# Side chains at the interface of an acylphosphatase minibinder

The target is an acylphosphatase from Alphaproteobacteria.

Target sequence: MATELFSIAGQVDAPGFAPWIERHARRIGVGVTLLQAASDHVEIEVEGPPALLDAMEMGCLLGPIEVWVESIVRERVCAAGA

Starting binder sequence: SMDEAIIRYLKNIERRLKAFGKTVKEKRNPAEKMLLVAALYVFEAEIAEGIRELASTKEFQEKMLSELSSIFSNARKIFLS

The predicted pose of the binder on its target:
Amino acid sequence: MATELFSIAGQVDAPGFAPWIERHARRIGVGVTLLQAASDHVEIEVEGPPALLDAMEMGCLLGPIEVWVESIVRERVCAAGA
Amino acid sequence: SMDEAIIRYLKNIERRLKAFGKTVKEKRNPAEKMLLVAALYVFEAEIAEGIRELASTKEFQEKMLSELSSIFSNARKIFLS
């Protein structure tokens, strides 16, 4: 199990994107927490097996057809001094 | 148009899934590959629902669903190779 922060940038202000993220994460079996949503970016915290975090990134890059994701930056969530 | 957006989206998906598949083949063990294959079925189903909702005609819808199926079939073969 790993925990990462995904910073998702693009044309991502469609009202269905956050519900889509939560539904998609549930369907593939990763935990997600929506931390921030703005007109040009969304930040989520994702937890799951490392391979499924890769899949979650790919799913977010694809997204629903109504959004256009340009990039995702992934950052490890770890304790200070790790 | 929305139909043109669907075409562009599938081309983008195909490119991204080919690159992802190479990483999966190189770096993931069999149990992880099976998790990823299951995730691909979820992705495919979600995109198919979007195509059914957004495609302008039934003919276009069927053409795009066929292309989607081909794209994901190829990706799963790479993942499991």

All structures and outcomes here are computed predictions, plausible but not confirmed by measurement.

## Around the target's Leu62 and Ile65

The first trial puts alanine in place of Ile13, in the binder's first helix, and the design scores far above the starting sequence. Both side chains rest against the target's Leu62. With alanine, contacts also form elsewhere: the binder's Asn12 meets the target's Trp68, and the binder's Phe43 reaches the target's Trp20. A lone methyl group may let the helices settle where the branched isoleucine holds them off. This design becomes the running best.

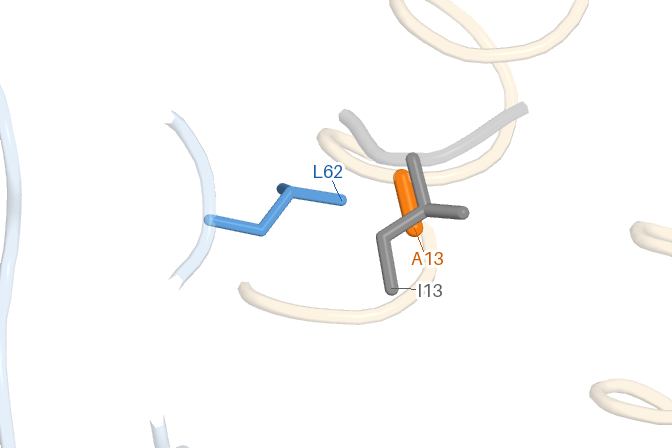
Alanine (new, orange) in place of Ile13 (old, gray), beside the target's Leu62 (blue). Throughout, dashed lines are the polar contacts of just the one model drawn; a bond that most other predictions lack is treated as absent in the text.

With tyrosine in place of Ile47, in the binder's second helix, computed binding drops sharply. Isoleucine only grazes the target's Ile65, whereas tyrosine lies against the target's Leu62 and hydrogen-bonds to the backbone of Leu62 and Gly63. Meanwhile, the binder's Ile6 loses the target's Ile65, and its Tyr9 and Asn12 lose Leu62. The large ring seems to make its contacts by displacing the first helix, and Ile47 stays.

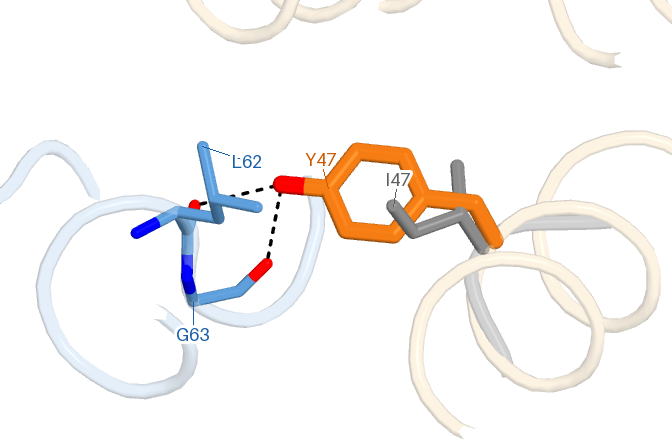
Tyrosine in place of Ile47, with the target's Leu62 and Gly63.

The next trial combines glutamate in place of Arg16 with tyrosine in place of Phe43, and the binder is predicted to bind far more weakly. Arginine stretches across the target's Met58, Leu61 and Leu62, while glutamate hardly reaches Leu61. Tyrosine gives up phenylalanine's contacts with the target's Trp20 and Leu62, meets Met58, and hydrogen-bonds to the backbone of Ala55 and Gly59. The binder's Asn12 also loses Leu62. This trial alone cannot divide the blame, and neither mutation is kept.

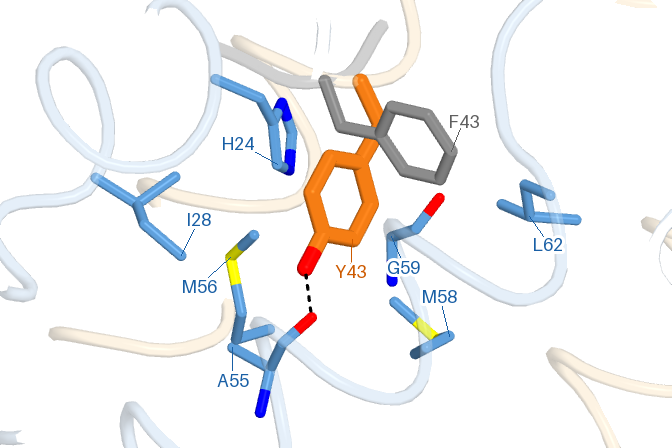
Tyrosine in place of Phe43, among target residues including His24, Ala55, Met58, Gly59 and Leu62.

Phenylalanine in place of the binder's Ala5 scores below the running best. Alanine has only glancing contact with the target's Ile65, and the ring settles against both Ile65 and Trp68. However, the binder's Tyr9, one helical turn away, stops packing against the target's Gly63. That disturbance may outweigh the added nonpolar contact. The design keeps Ala5.

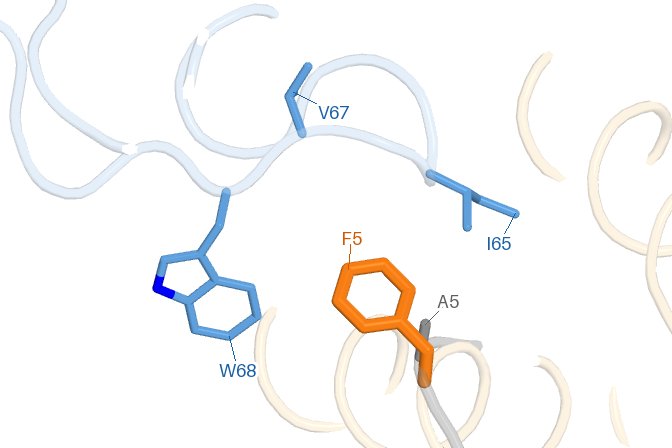
Phenylalanine in place of Ala5, near the target's Ile65, Val67 and Trp68.

## The face of the binder's second helix

Threonine in place of the binder's Glu46 is expected to reduce affinity greatly. Glutamate lies against the target's His24 and Arg27, with a hydrogen bond to the histidine and a salt bridge to the arginine. Threonine hydrogen-bonds to Arg27 and touches the target's Trp20, but it is short and neutral. Losing the charge pairing and the link to His24 is the likely cost, so Glu46 remains.

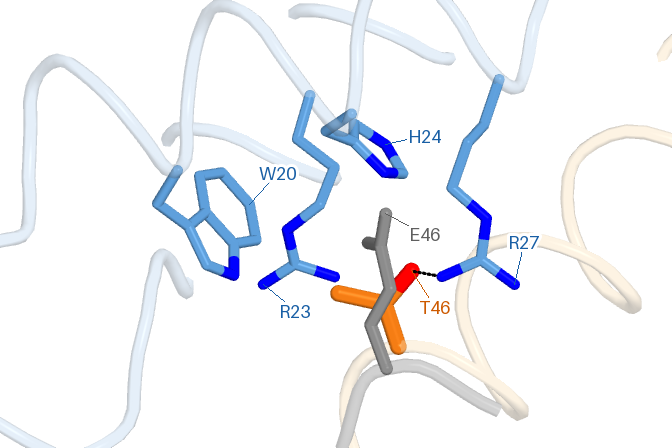
Threonine in place of Glu46, with the target's Trp20, Arg23, His24 and Arg27.

Tyrosine in place of Phe43, now the only mutation to the binder, scores far below the running best. The ring again keeps the target's His24 and Gly59 but leaves Trp20 and Leu62, lying against Ala55 and Met58 instead. It also hydrogen-bonds to the target's backbone at Ala55, Met56 and Gly59. A buried hydroxyl needs room and must shed its water, and these bonds apparently do not repay that cost. Tyrosine is set aside, and its effect could be enough to explain the earlier paired result.

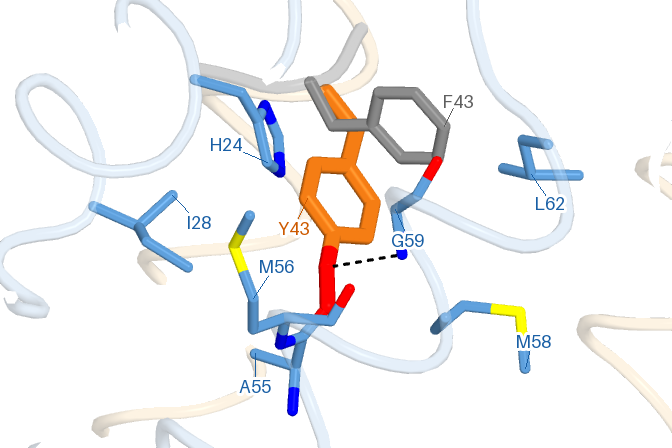
Tyrosine in place of Phe43 as a single mutation, with the target's His24, Ala55, Met56, Met58, Gly59 and Leu62.

With valine in place of Leu36, the binder is predicted to bind more tightly. Leucine touches the target's Ala51 and Ala55, while the shorter valine touches only Ala51. No new contact accounts for the gain, though a compact side chain may simply sit more comfortably against this stretch of target helix. Val36 joins Ala13 in the running best.

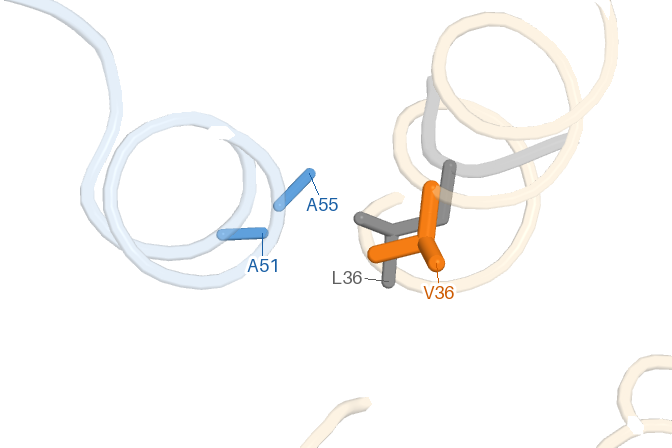
Valine in place of Leu36, facing the target's Ala51 and Ala55.

## The binder's loop and the flanks of its helices

Tryptophan in place of Arg28, together with lysine in place of Leu54, lowers computed binding. In the binder's loop, arginine touches the target's Pro50 and Ala51 and forms a salt bridge with Asp54. Tryptophan contacts the same residues but trades the salt bridge for a hydrogen bond. Lysine preserves leucine's contact with the target's Ile65 and adds a salt bridge to Glu66. Either the bulky ring or a charge beside nonpolar Ile65 could be responsible, and both mutations are dropped.

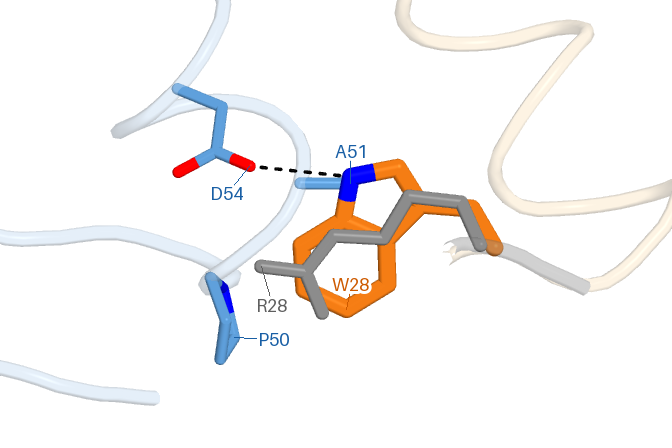
Tryptophan in place of Arg28, beside the target's Pro50, Ala51 and Asp54.

Serine in place of the binder's Ala5 leaves computed binding about the same. Like alanine, serine merely brushes the target's Ile65. Taken with the phenylalanine result, this suggests that small size matters more here than polarity does. The running best retains alanine.

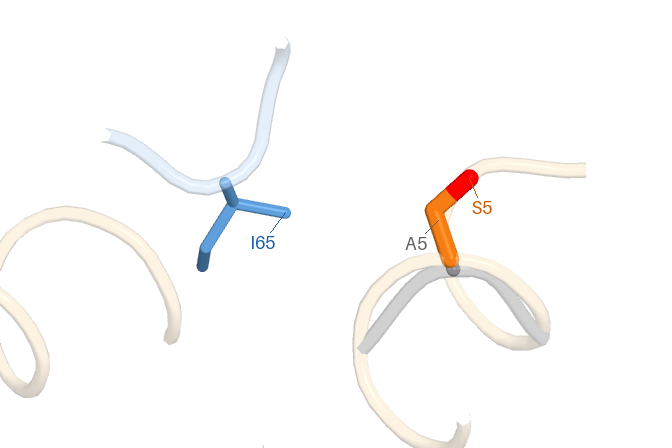
Serine in place of Ala5, next to the target's Ile65.

With isoleucine in place of the binder's Glu46, computed binding falls a long way. Isoleucine lies along the target's Arg23, His24 and Arg27, but a hydrocarbon can supply neither the hydrogen bond to His24 nor the salt bridge to Arg27. The binder's Phe43 also shifts from the target's Trp20 toward Ile28 and Ala55, while the binder's Ile6 and Asn12 lose the target's Ile65 and Leu62, respectively. Both replacements for Glu46 suggest that this basic patch favors an acidic partner, and glutamate stays.

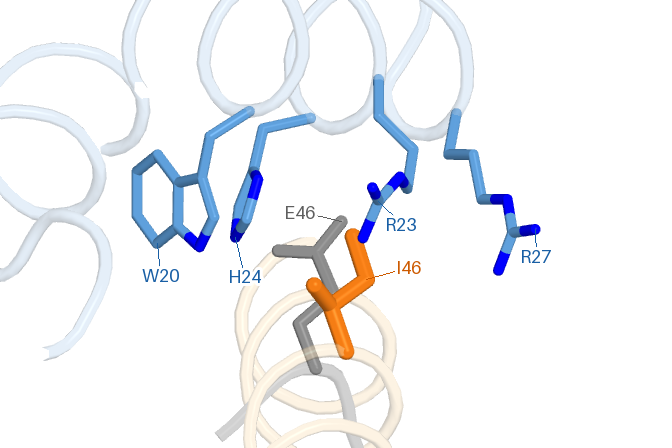
Isoleucine in place of Glu46, with the target's Trp20, Arg23, His24 and Arg27.

Isoleucine in place of the binder's Asn12 is expected to reduce affinity. Both side chains lie against the target's Leu62 and Trp68, so the contacts do not explain the difference. Having nonpolar neighbors is evidently no guarantee that a position benefits from a greasier residue. Asn12 is retained.

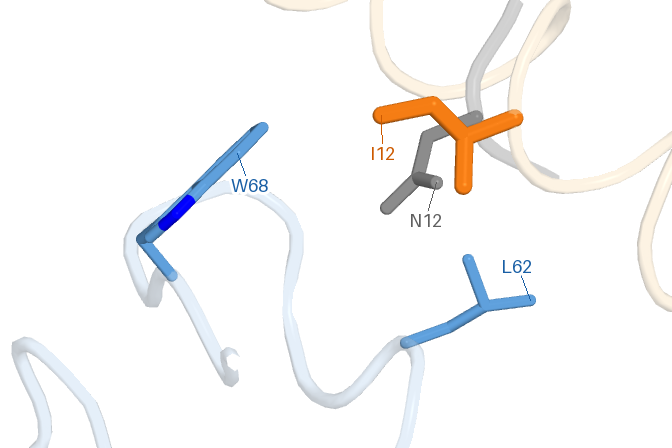
Isoleucine in place of Asn12, alongside the target's Leu62 and Trp68.

## Along the target helix from Ala51 to Met58

A binder with tyrosine in place of Arg8 and glutamine in place of Phe20 scores far below the running best. Arginine only skims the target's Trp68, and tyrosine finds no lasting contact. Phenylalanine covers the target's Asp54, Ala55 and Met58; of these, glutamine keeps only Met58, adding contact with Leu61 and a hydrogen bond to Glu57.

The surroundings rearrange too. The binder's Val36, Leu40 and Phe79 meet Met58 as its Arg16 leaves, and its Ile6 loses the target's Ile65. Removing the ring at position 20 is the more plausible cause, though the trial does not isolate it. Neither mutation carries forward.

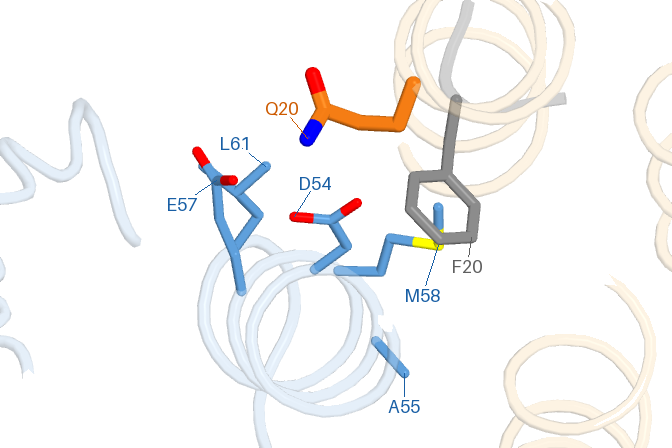
Glutamine in place of Phe20, with the target's Asp54, Ala55, Glu57, Met58 and Leu61.

With tryptophan in place of Glu32, the binder is predicted to bind much more weakly. Glutamate touches the target's Ala51, and tryptophan extends to Asp54 as well. Although the binder's Leu35 gains contact with Ala51, its Arg28 loses the target's Pro50 and Ala51, and its Phe20 loses the target's Ala55. The bulky indole probably crowds out neighbors that already fit. Glu32 stays.

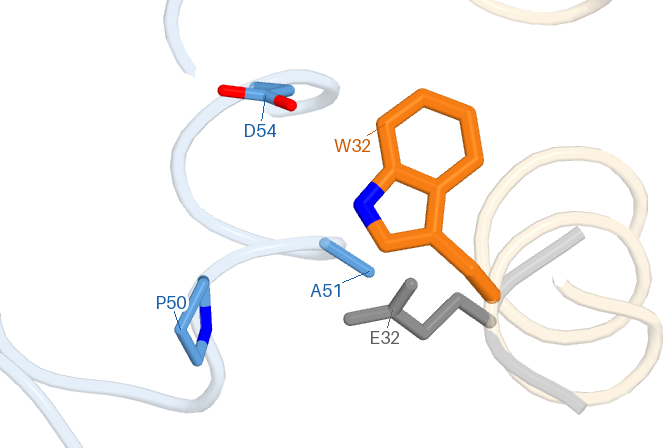
Tryptophan in place of Glu32, near the target's Pro50, Ala51 and Asp54.

A binder with methionine in place of Arg28 and leucine in place of Phe43 scores above the running best. Methionine rests against the target's Ala51 and Asp54, giving up arginine's salt bridge and its contact with Pro50. Leucine keeps the target's Trp20, His24 and Gly59 but no longer reaches Leu62, which the binder's Asn12 also loses. These nonpolar side chains may fit with less strain, but neither can be credited separately. Both enter the running best.

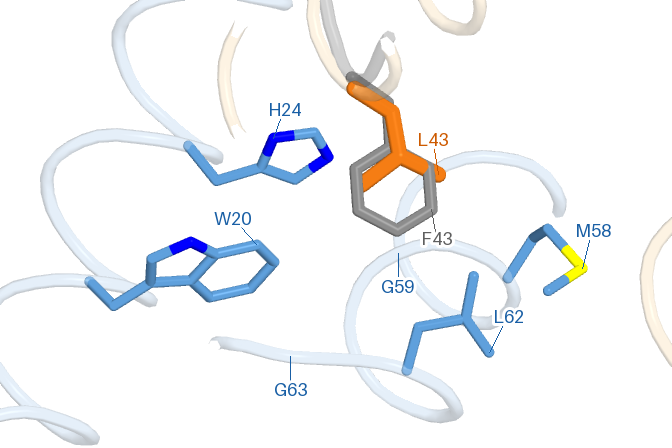
Leucine in place of Phe43, among the target's Trp20, His24, Met58, Gly59, Leu62 and Gly63.

Glutamate in place of the binder's Leu35 scores about level with the running best. Either residue leans on the target's Leu52. Glutamate's methylene groups may preserve that contact while its charged end points toward water. With nothing gained, the design keeps Leu35.

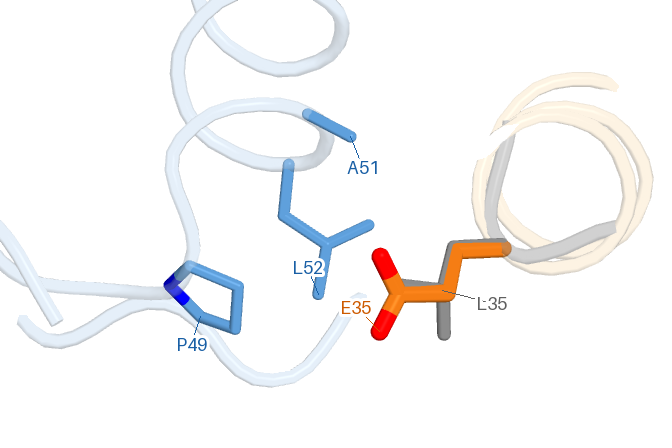
Glutamate in place of Leu35, with the target's Pro49, Ala51 and Leu52.

## Along the binder's first helix

Glycine in place of the binder's Arg16 makes little difference to predicted affinity. In the running best, arginine lies across the target's Met58 and Leu61 and hydrogen-bonds to the backbone of Val69 and Glu70. Glycine retains only a faint touch on Met58. The contacts do not explain why so much can go at so little cost; perhaps ordering and desolvating the long arginine cancels most of what it offers. Arg16 remains.

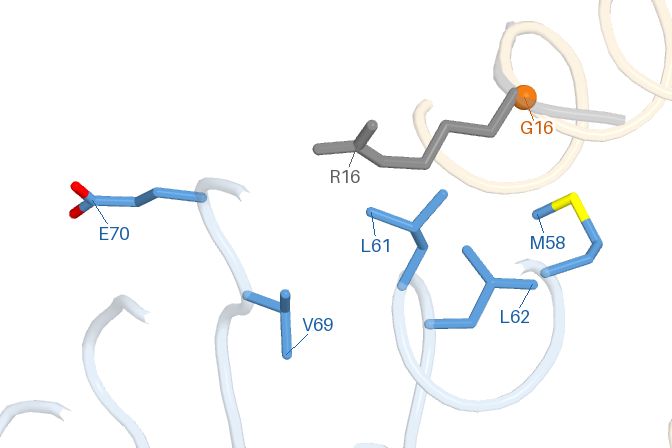
Glycine in place of Arg16, with the target's Met58, Leu61, Leu62, Val69 and Glu70.

With lysine in place of Ile7 and isoleucine in place of Val24, computed binding is essentially unchanged. Neither binder position has a persistent contact with the target before or after, which fits the outcome. The binder's Val36 picks up contact with the target's Ala51, to no evident benefit. Neither mutation is adopted.

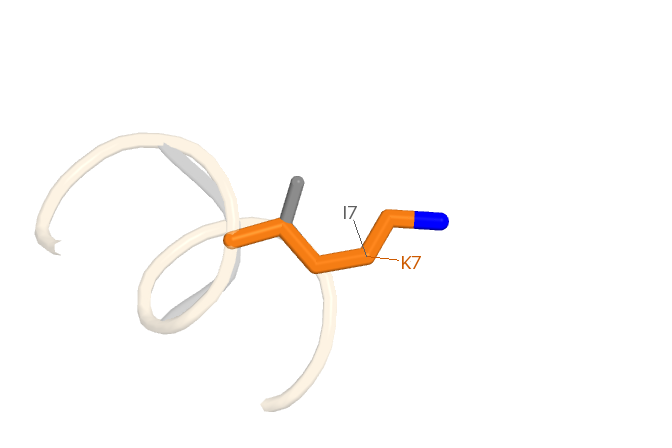
Lysine in place of Ile7, with no target residue near enough to be shown.

Isoleucine in place of Ala13, paired with isoleucine in place of Phe20, is expected to reduce affinity substantially. Binder position 13 still meets the target's Leu62, but position 20 keeps only the target's Met58, losing Asp54 and Ala55. The binder's Arg16 and Leu17 also come away from Met58, and its Lys27 loses a salt bridge to Asp54.

New contacts from the binder's Tyr9, Arg16 and Val36, to the target's Pro64, Leu61 backbone and Ala51 respectively, do not compensate. The first trial suggests that isoleucine at position 13 is costly in itself, so the share due to position 20 is uncertain. Both mutations are dropped.

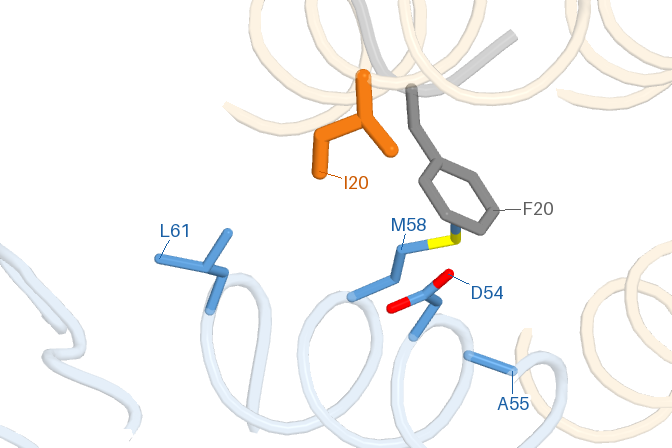
Isoleucine in place of Phe20, beside the target's Asp54, Ala55, Met58 and Leu61.

## The interface as a whole

The best design overall has alanine in place of Ile13, methionine in place of Arg28, valine in place of Leu36 and leucine in place of Phe43. It scores far above the starting design, and its interface is predicted with confidence.

Final binder sequence: SMDEAIIRYLKNAERRLKAFGKTVKEKMNPAEKMLVVAALYVLEAEIAEGIRELASTKEFQEKMLSELSSIFSNARKIFLS

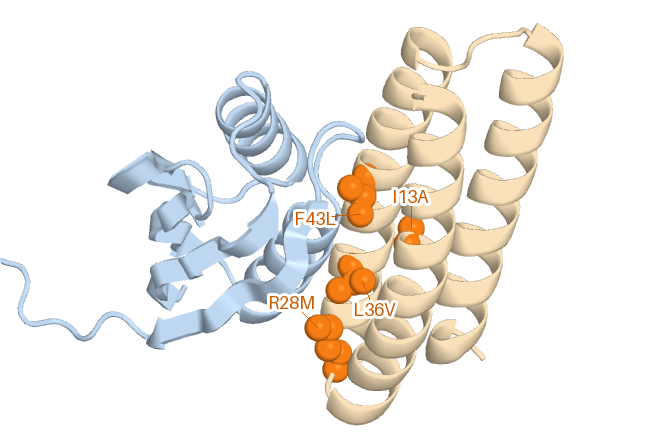
The whole final complex, with the target in pale blue, the binder in pale orange and the side chains that differ from the start as orange spheres.

The predictions favor a mostly nonpolar face fitted closely to the target's surface from Ala51 to Ile65. On the binder's first helix, that means a small residue at position 13, opposite the target's Leu62, with a small side chain at 5 and asparagine over isoleucine at 12. The binder's Ile6 and Tyr9 cover the target's Ile65, and its Leu17 and Phe20 cover Met58. The ring at 20 looks worth keeping, although it is only ever replaced alongside another mutation.

On the second helix, the predictions favor compact valine at 36 and, strongly, glutamate at 46 to pair with the target's His24 and Arg27. Binder position 43 suits a nonpolar side chain that reaches the target's Trp20, His24 and Gly59, and the best combination has leucine there with methionine at 28. Binder positions 7, 16, 24 and 35 tolerate the particular changes of lysine, glycine, isoleucine and glutamate, respectively.

The models disfavor tyrosine at 43, loss of the acid at 46, and large aromatic rings at 5, 32 or 47. Those rings all make new contacts while their neighbors lose existing ones. Against this target, predicted binding is best served by side chains that fit their own space and leave the rest of the interface seated.